# Mutations in an antibody Fv against a very short patch repair endonuclease

The binder covered a largely helical surface of the very short patch repair endonuclease from Bradyrhizobium. This surface comprised a helix rich in lysine and arginine, a second helix mixing nonpolar and charged side chains, a short strand and neighboring loops. All structures and effects on binding described here were computed, and none was tested experimentally.

Target sequence: MAQVRSKNTTPEMAVRKAAHALGLRFRLHRKDLPGTPDLVFSSRRIALFVHGCFWHRHDCRRASMPASNVEYWTAKFDRNIRRDARAAVDLREVGWRCVRIWECEANDPRKLVRILRRKVVARSPKTR

Starting Fv: VH: EVQLVESGGGLVQPGGSLKLSCAASGFTFSDYKMNWVRQAPGKGLEWVARIRDEINDYDTYYADSVKDRFTISRDDSKNTAYLQMNNLKTEDTAVYYCAREEYDGYPTIDYWGQGTLVTVSS VL: QTVVTQEPSLTVSPGGTVTLTCGSSTGAVVLRYAANWVQQKPGQAPRGLIGSEYSRISGTPARFSGSLLGGKAALTLSGVQPEDEAEYYCLLITISYAVFGGGTKLTVL

Predicted structure:
């Protein structure tokens, strides 16, 4: 979460639009769930995060290491990775699946639809 | 059930070529990245090559020890990954495993095949 | 070339706790790599244990846990069983390459 959260980034908006076009029902920014997911698919028990590639260290070209101020960036990235890992663990412990869509994935509408089909539409709900 | 079955190993002389196959079943193959990993007799594991999924443009990556001699490829319509090995050397003697890499989030190699033996000997 | 360093061998009693570590010659693991842990028993194919984000791969017993410890990746076995005797490899992955450590031979005595 941001905090009085400033959500609604361009990648986040693309994901919402694509999910809506696929006929998925979802809620936004549920604060009662660990990590405050960007989209929540309650019937499927899926918590979805839209991650900036740089800040969340995606395995792609957008997550290059900064050339200067290495100690500062090391600490920032370590906190983000630990937070992501903690949120994923906490969600699983309360019966939710943690799904991530990366900024670089959200930038291509056809890729994004395929990813949503794979990560959300095709996934079975967890046993209740 | 996820299954990965390697084939195509055998005995070959130095300078020869072999093509390995990895037949996949039990999952949507086109969604996953694939890796080849080898293990020389009595030695540890060595990563060889990686091919990404369609969403990531099938990008390929190689260990320095095999670059320009080996080519990883895949045919999603056949649920199969391949490793073309050219100009083989005695140090390429190993069991070759294919391994599946999770498509979600951070890289995770989760399932392994049983391996196929390649022996490069005079 | 990145070198991945693991303890060559460790010994633990049944029921005990042991921590294996995995360091990189190019600095703290968290900066550059996703870390994975792989188990291999004699004469068998490797088996994935812990993936990125410290998550257990399906079928991994709960006594195995991944973590980050002082800039190194760590695998902790709590309540070690005799069948845990195996070689354990750390695998560090980036987009362009991956590298295994030399492996840790775990003996359960």
């Amino acid at each position: 979460m941001a905090q009085v959260r400033s959500k609604n980034t361009t990648p986040e908006m693309a994901v919402r639009k694509a999910a809506h076009a696929l006929g998925l029902r979802f809620r936004l920014h549920r604060k009662d769930l660990p990590g405050t997911p960007d989209l929540v698919f309650s019937s499927r028990r899926i918590a979805l995060f839209v991650h900036g590639c740089f800040w969340h260290r995606h395995d792609c070209r957008r997550a290059s290491m900064p050339a200067s101020n290495v100690e500062y960036w090391t600490a920032k990235f370590d906190r983000n990775i630990r937070r992501d890992a903690r949120a994923a663990v906490d969600l699983r412990e309360v019966g939710w699946r943690c799904v991530r869509i990366w900024e670089c994935e959200a930038n291509d509408p056809r890729k994004l639809v395929r990813i949503l089909r794979r990560k959300v539409v095709a996934r079975s709900p967890k046993t209740r | 059930e996820v299954q990965l079955v390697e084939s195509g190993g055998g005995l070959v002389q130095p300078g020869g070529s072999l093509k390995l196959s990895c037949a996949a079943s039990g999952f949507t193959f086109s969604d996953y990245k694939m890796n080849w990993v080898r293990q020389a007799p009595g030695k540890g594991l060595e990563w060889v090559a990686r091919i990404r999924d369609e969403i990531n443009d099938y990008d390929t990556y190689y260990a320095d020890s095999v670059k320009d001699r080996f080519t990883i490829s895949r045919d999603d319509s056949k649920n199969t990954a391949y490793l073309q090995m050219n100009n083989l050397k005695t140090e390429d003697t190993a069991v070759y495993y294919c391994a599946r890499e999770e498509y979600d989030g951070y890289p995770t190699i989760d399932y392994w095949g049983q391996g196929t033996l390649v022996t490069v000997s005079s | 070339q990145t070198v991945v360093t693991q303890e060559p061998s460790l010994t633990v009693s049944p029921g005990g706790t042991v921590t294996l570590t995995c360091g990189s010659s190019t600095g703290a693991v968290v900066l550059r790599y996703a870390a994975n842990w792989v188990q291999q028993k004699p004469g068998q194919a490797p088996r994935g244990l812990i993936g990125s984000e410290y998550s257990r791969i399906s079928g991994t017993p709960a006594r195995f846990s991944g973590s980050l410890l002082g800039g190194k990746a760590a695998l902790t076995l709590s309540g070690v069983q005799p069948e845990d005797e195996a070689e354990y490899y750390c695998l560090l992955i980036t987009i362009s390459y991956a590298v295994f450590g030399g492996g840790t031979k775990l003996t359960v005595l």

Binder residues carry H: for the heavy chain or L: for the light chain, and target residues have no prefix. Numbering is sequential along each chain. Each candidate was made from and compared with the reference, the best design up to that point.

## Candidate 1: H:Lys33→Tyr, H:Glu54→Asp, H:Tyr103→Ile

Together, H:Lys33→Tyr, H:Glu54→Asp and H:Tyr103→Ile appeared beneficial to predicted binding and were carried forward. In CDR-H2, H:Glu54 had formed a salt bridge with Arg114. The shorter aspartate paired with both Arg114 and Arg118 and added a backbone hydrogen bond to Arg114. In CDR-H3, H:Tyr103 had rested against Arg118 and Lys119, whereas isoleucine only grazed Lys119. Neither residue at H:33 in CDR-H1 held a lasting contact.

The pose shifted, bringing H:Ile55 against Arg118 and L:Leu31 against Met65 and Phe77, while H:Asp31 lost its backbone hydrogen bond to Arg118. Better charge pairing and broader packing may have helped, but no single mutation could be credited.

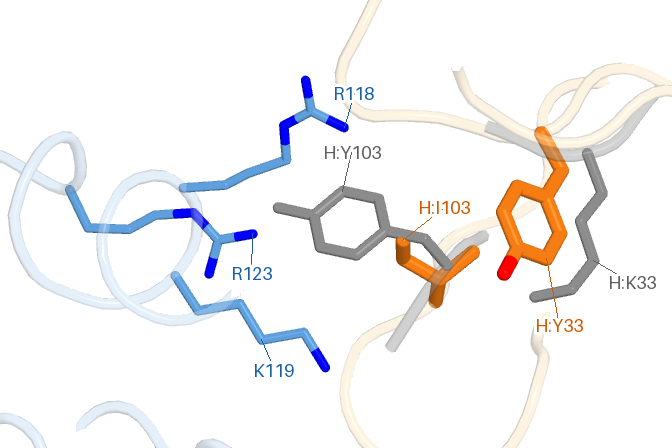
H:Tyr103→Ile and H:Lys33→Tyr with Arg118, Lys119 and Arg123, showing old side chains in gray, new ones in orange and target residues in blue. Each close-up shows one of several predicted models, with close polar atoms joined by dashes; the discussion ignores those that don't recur across predictions.

## Candidate 2: L:Glu53→Pro

The L:Glu53→Pro variant's engagement with the target was predicted to intensify, and it became the reference. The CDR-L2 glutamate had touched Ala85 and formed a salt bridge with Arg100. Proline gave up that bridge and lay against Ile81 and Ala85, while H:Tyr106 gained packing with His56 and Asp84. A compact nonpolar ring seemingly suited this patch of helix better than a flexible acid.

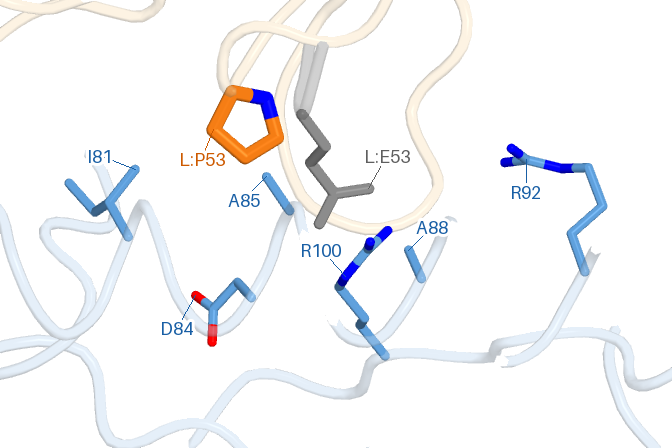
L:Glu53→Pro with Ile81, Asp84, Ala85 and Arg100.

## Candidate 3: H:Asn56→His, L:Ser55→Arg

For modeled binding, H:Asn56→His with L:Ser55→Arg was detrimental, and the reference stood. H:Asn56 in CDR-H2 had hydrogen-bonded to Lys111, but histidine only brushed Glu105 and Lys111. In CDR-L2, a serine at the edge of Ala85 became a positive charge near Arg92. L:Arg32 gained a hydrogen bond to the Ala63 backbone, and L:Leu31 left Phe77. Either the lost Lys111 bond or charge repulsion could have explained the decline.

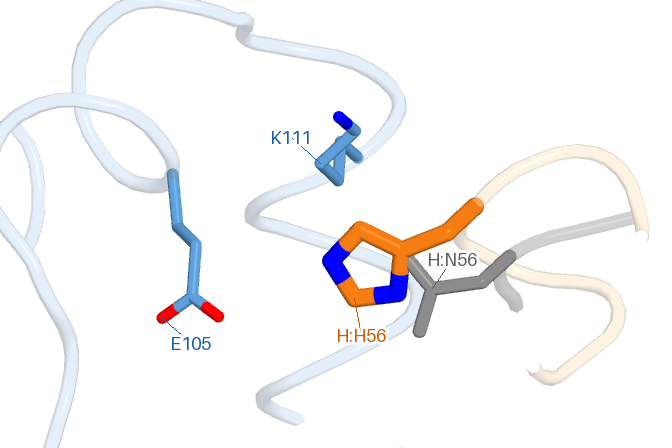
H:Asn56→His with Glu105 and Lys111.

## Candidate 4: H:Asp53→Asn, H:Gly105→Leu

H:Asp53→Asn with H:Gly105→Leu appeared detrimental to computed binding and was not kept. Neutralizing H:Asp53 in CDR-H2 removed its salt bridge with Arg118, and neighboring H:Asp54 lost its bridge with Arg114. In CDR-H3, glycine had scarcely met Arg100 and Trp102, while leucine made a backbone hydrogen bond to Arg100. That bond, and a new one from the H:Ile55 backbone to Arg114, apparently did not offset the lost charge pairing.

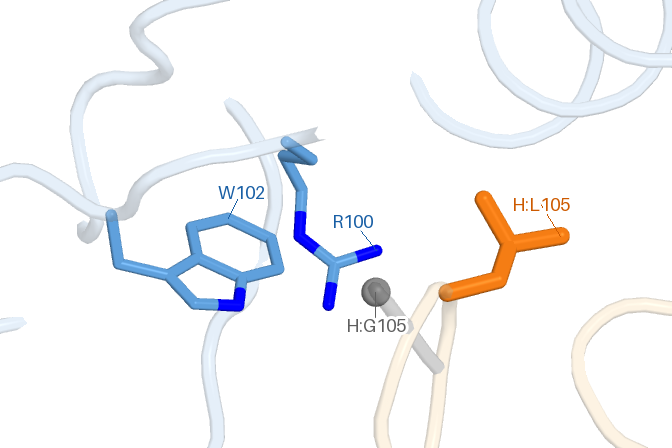
H:Gly105→Leu with Arg100 and Trp102.

## Candidate 5: H:Gly105→Asn, H:Tyr106→Leu

With H:Gly105→Asn and H:Tyr106→Leu, engagement was expected to fade, so the reference was retained. H:Tyr106 in CDR-H3 had nestled among His56, Ile81, Asp84 and Trp102, hydrogen-bonding to Asp84 and the His56 backbone. Leucine kept only the Ile81 contact. H:Asn105 packed against and hydrogen-bonded to Arg100, and L:Thr94 gained a hydrogen bond to Asp59. Losing the tyrosine's ring and hydroxyl plausibly outweighed these gains.

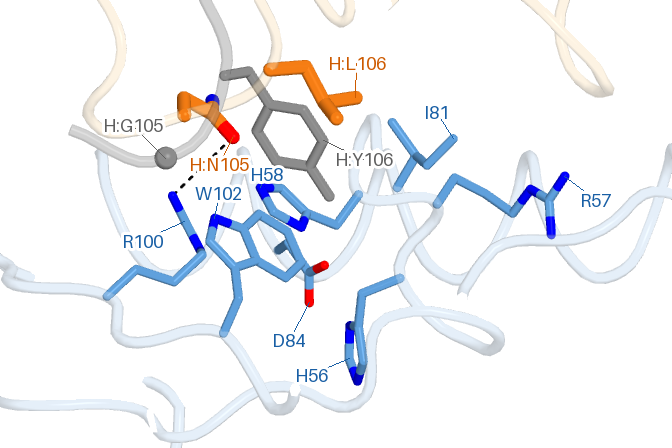
H:Tyr106→Leu and H:Gly105→Asn with His56, Ile81, Asp84, Arg100 and Trp102.

## Candidate 6: H:Ile109→Phe

For predicted binding, H:Ile109→Phe was roughly neutral, and it was not adopted. Neither side chain at this CDR-H3 position engaged the target consistently, which may explain the tolerance. H:Tyr106 lost its packing against Ile81 and Asp84 at no evident cost.

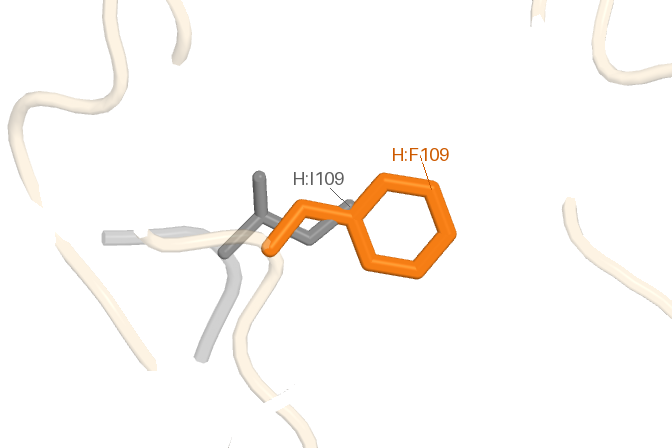
H:Ile109→Phe, with no target residue near enough to draw.

## Candidate 7: H:Asp104→Phe, H:Tyr106→Trp

H:Asp104→Phe with H:Tyr106→Trp appeared harmful to modeled binding and was set aside. In CDR-H3, phenylalanine retained backbone hydrogen bonding with Arg100 but replaced the aspartate's salt bridge to Lys119 with packing. Tryptophan lay against Ile81, Asp84, Arg100 and Trp102 without the tyrosine's hydrogen bonds to His56 and Asp84. L:Tyr54 also reached Ile81. The added aromatic surface seemed a poor exchange for the polar contacts.

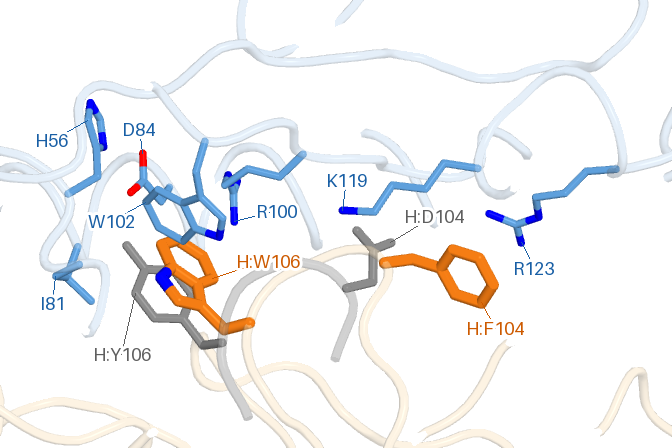
H:Tyr106→Trp and H:Asp104→Phe with His56, Asp84, Arg100, Trp102 and Lys119.

## Candidate 8: H:Asp54→Arg, L:Pro53→Val

The H:Asp54→Arg, L:Pro53→Val variant's engagement was predicted to weaken, leaving the reference unchanged. Arginine lost the aspartate's bridges to Arg114 and Arg118 and put a like charge beside Arg114. Valine did not maintain the proline's contacts with Ile81 and Ala85. Both losses may have mattered, despite new packing of L:Val30 and L:Tyr54 against Ile81 and of L:Arg32 against Met65.

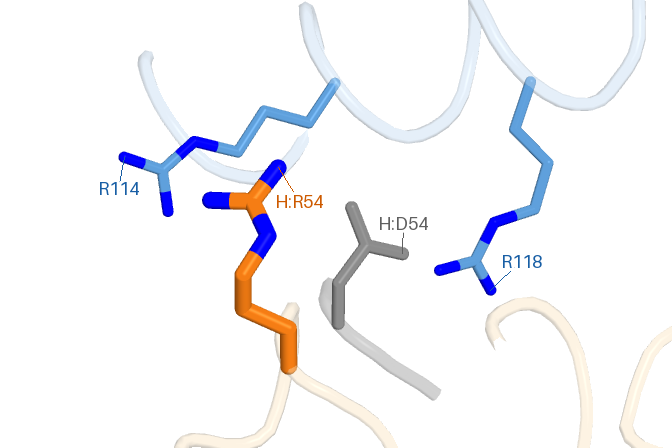
H:Asp54→Arg with Arg114 and Arg118.

## Candidate 9: H:Asp31→Trp, L:Ala28→Pro

For computed binding, H:Asp31→Trp with L:Ala28→Pro was beneficial, and both entered the reference. In CDR-H1, tryptophan surrendered the aspartate's salt bridge with Arg118 but still lay along that residue and extended to Ala122. In CDR-L1, proline met Val70 and Thr74, where alanine had made no stable contact. L:Arg32 gained Met65, while H:Asp54 lost its backbone hydrogen bond to Arg114 and H:Tyr106 its packing with His56. Wider nonpolar coverage was a plausible cause, though the two mutations were not separated.

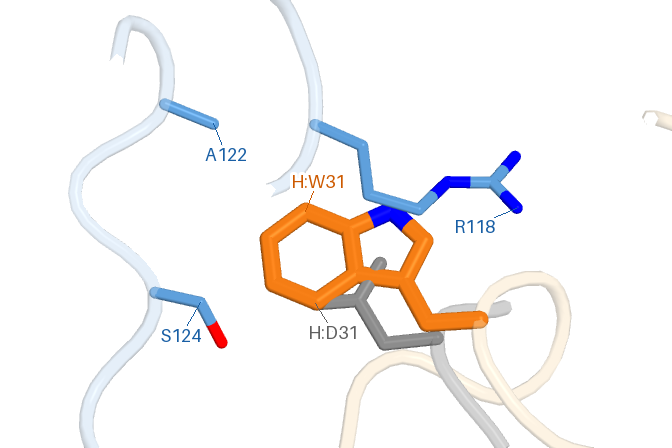
H:Asp31→Trp with Arg118, Ala122 and Ser124.

## Candidate 10: H:Ser30→Asp, H:Asp53→Val, H:Tyr106→His

H:Ser30→Asp, H:Asp53→Val and H:Tyr106→His together appeared severely detrimental to predicted binding and were dropped. The variant could not be placed reliably on the target, so its contacts were unknown. In the reference, H:Ser30 of CDR-H1 only skimmed Arg118, but H:Asp53 formed a salt bridge with it, and H:Tyr106 engaged His56, Ile81, Asp84 and Trp102. Replacing the latter two at once may have undermined both CDR-H2 and CDR-H3.

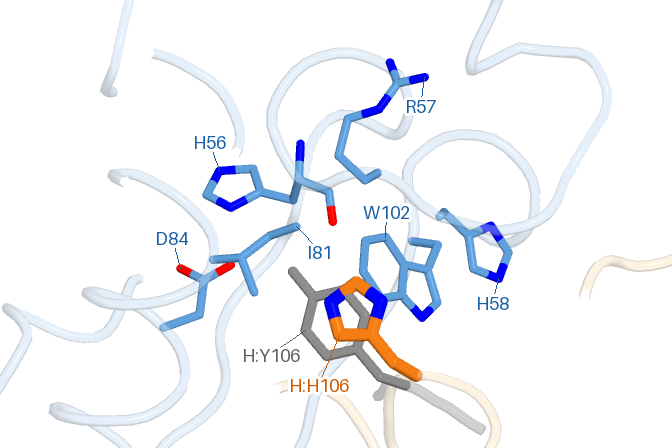
H:Tyr106→His with His56, Ile81, Asp84 and Trp102.

## Candidate 11: H:Asp54→Arg, H:Ile55→Glu, L:Ile95→Asp

With H:Asp54→Arg, H:Ile55→Glu and L:Ile95→Asp, modeled engagement faded sharply, and the reference stayed. Arginine again forfeited the bridges to Arg114 and Arg118. H:Ile55 had spanned Lys111, Arg114, Ile115 and Arg118. Glutamate covered only the arginines, though it added a salt bridge to Arg118 and a backbone hydrogen bond to Arg114. In CDR-L3, L:Asp95 preserved the isoleucine's packing and backbone hydrogen bond with Asp59, but set one acid beside another. L:Arg32 also lost Met65. The new bridge apparently could not compensate for the rest.

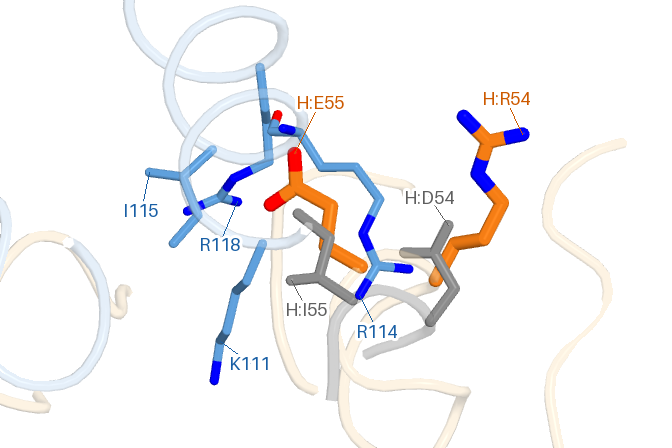
H:Ile55→Glu and H:Asp54→Arg with Lys111, Arg114, Ile115 and Arg118.

## Candidate 12: H:Ile55→Trp, H:Gly105→Met

For predicted binding, H:Ile55→Trp with H:Gly105→Met was strongly detrimental, and neither was kept. Isoleucine had fitted along the basic helix, and glycine had sat at the fringe of Arg100 and Trp102. The larger replacements may have crowded the interface, but no dependable pose emerged to show this.

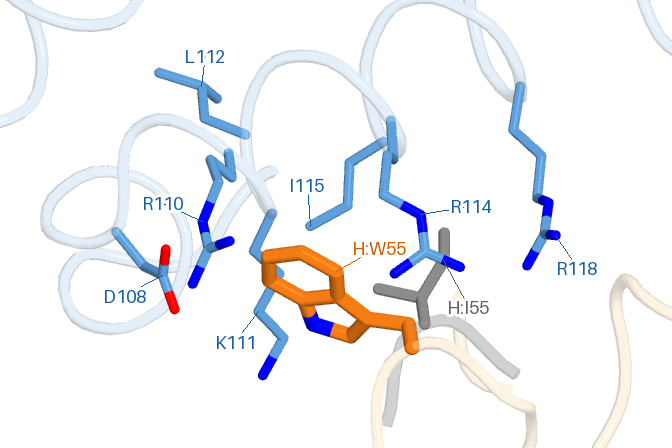
H:Ile55→Trp, overlaid on the reference pose, with Lys111, Arg114, Ile115 and Arg118.

## Candidate 13: H:Asp104→Tyr, L:Leu31→Tyr

H:Asp104→Tyr with L:Leu31→Tyr appeared largely inconsequential for modeled binding, so the reference remained. H:Tyr104 lost the aspartate's Lys119 salt bridge and its bond to the Arg100 backbone, but lay against Lys119 and Arg123 and hydrogen-bonded to the latter. In CDR-L1, L:Tyr31 kept the leucine's contacts with Arg57, Met65 and Phe77, reached Pro66 and Trp73, and hydrogen-bonded to the Pro66 backbone. L:Thr94 met Asp59, while L:Pro28 left Thr74 and L:Pro53 left Ala85. Gains and losses may have canceled.

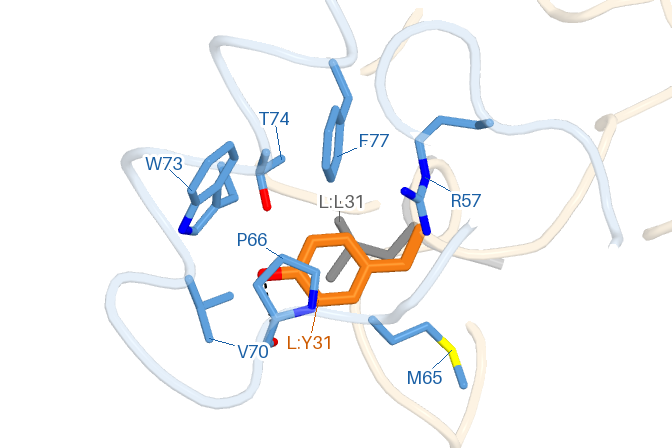
L:Leu31→Tyr with Arg57, Met65, Pro66, Trp73 and Phe77.

## Candidate 14: H:Asp54→Phe, L:Val30→Thr, L:Ile95→Asn

With H:Asp54→Phe, L:Val30→Thr and L:Ile95→Asn, engagement was expected to diminish, and the candidate was not retained. Phenylalanine leaned on Arg114 but could not reproduce the aspartate's salt bridges. In CDR-L1, valine had covered Thr74 and Phe77, whereas threonine met Phe77 and Asp78. L:Asn95 preserved the Asp59 contacts. Elsewhere, H:Tyr106 lost Ile81 and L:Pro28 lost Thr74. The missing acid at H:54 was a likely contributor.

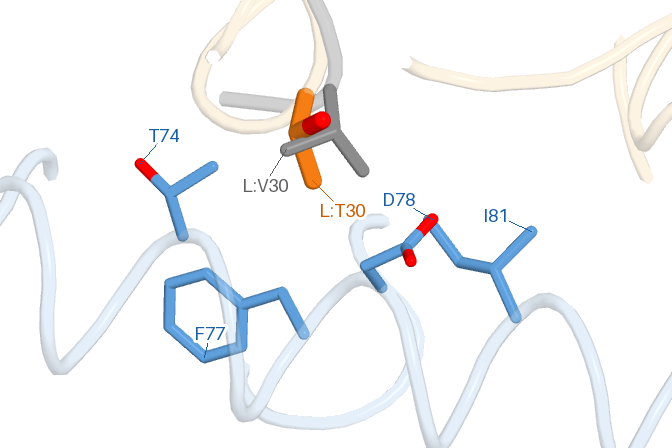
L:Val30→Thr with Thr74, Phe77, Asp78 and Ile81.

## The best design

Candidate 9 ranked highest, far above the start in predicted binding, with an interface modeled at moderate confidence. It carried H:Asp31→Trp, H:Lys33→Tyr, H:Glu54→Asp, H:Tyr103→Ile, L:Ala28→Pro and L:Glu53→Pro.

Final Fv: VH: EVQLVESGGGLVQPGGSLKLSCAASGFTFSWYYMNWVRQAPGKGLEWVARIRDDINDYDTYYADSVKDRFTISRDDSKNTAYLQMNNLKTEDTAVYYCAREEIDGYPTIDYWGQGTLVTVSS VL: QTVVTQEPSLTVSPGGTVTLTCGSSTGPVVLRYAANWVQQKPGQAPRGLIGSPYSRISGTPARFSGSLLGGKAALTLSGVQPEDEAEYYCLLITISYAVFGGGTKLTVL

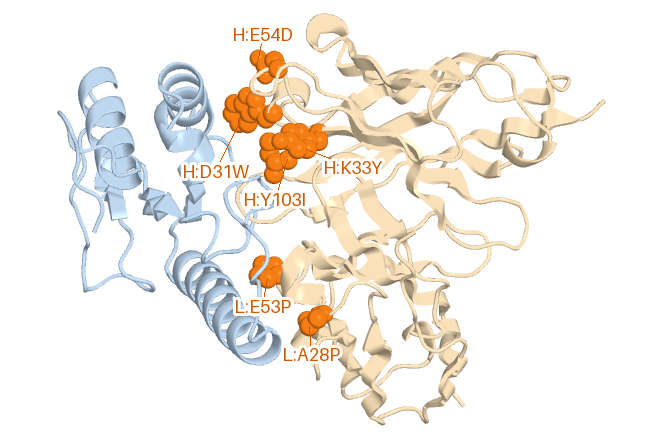
The whole final complex, with the target in pale blue, the binder in pale orange and side chains that differ from the start as orange spheres.

## What the predictions favored

Against the basic helix, the predictions favored aspartates at H:53 and H:54 to pair with the Arg114 and Arg118 patch, a medium-sized aliphatic side chain at H:55, and asparagine at H:56 for Lys111. In CDR-H3, they favored tyrosine at H:106, which combined packing against Ile81 and Trp102 with hydrogen bonds to Asp84 and the His56 backbone, and glycine beside it at H:105.

Around this core, the preferred side chains were nonpolar: tryptophan at H:31 over Arg118 and Ala122, proline at L:53 against Ile81 and Ala85, and L:Pro28, L:Val30 and L:Leu31 across Met65, Val70, Thr74 and Phe77. Not every salt bridge was needed, since those at H:31 and L:53 were lost in improved candidates.

The predictions disfavored removing the CDR-H2 aspartates, placing positive charge near Arg114 or Arg92, putting bulk or an acid at H:55, enlarging H:Gly105 and replacing H:Tyr106. Of these preferences, only proline at L:53 rested on an isolated mutation, and the others were inferred from combinations and modeled contacts.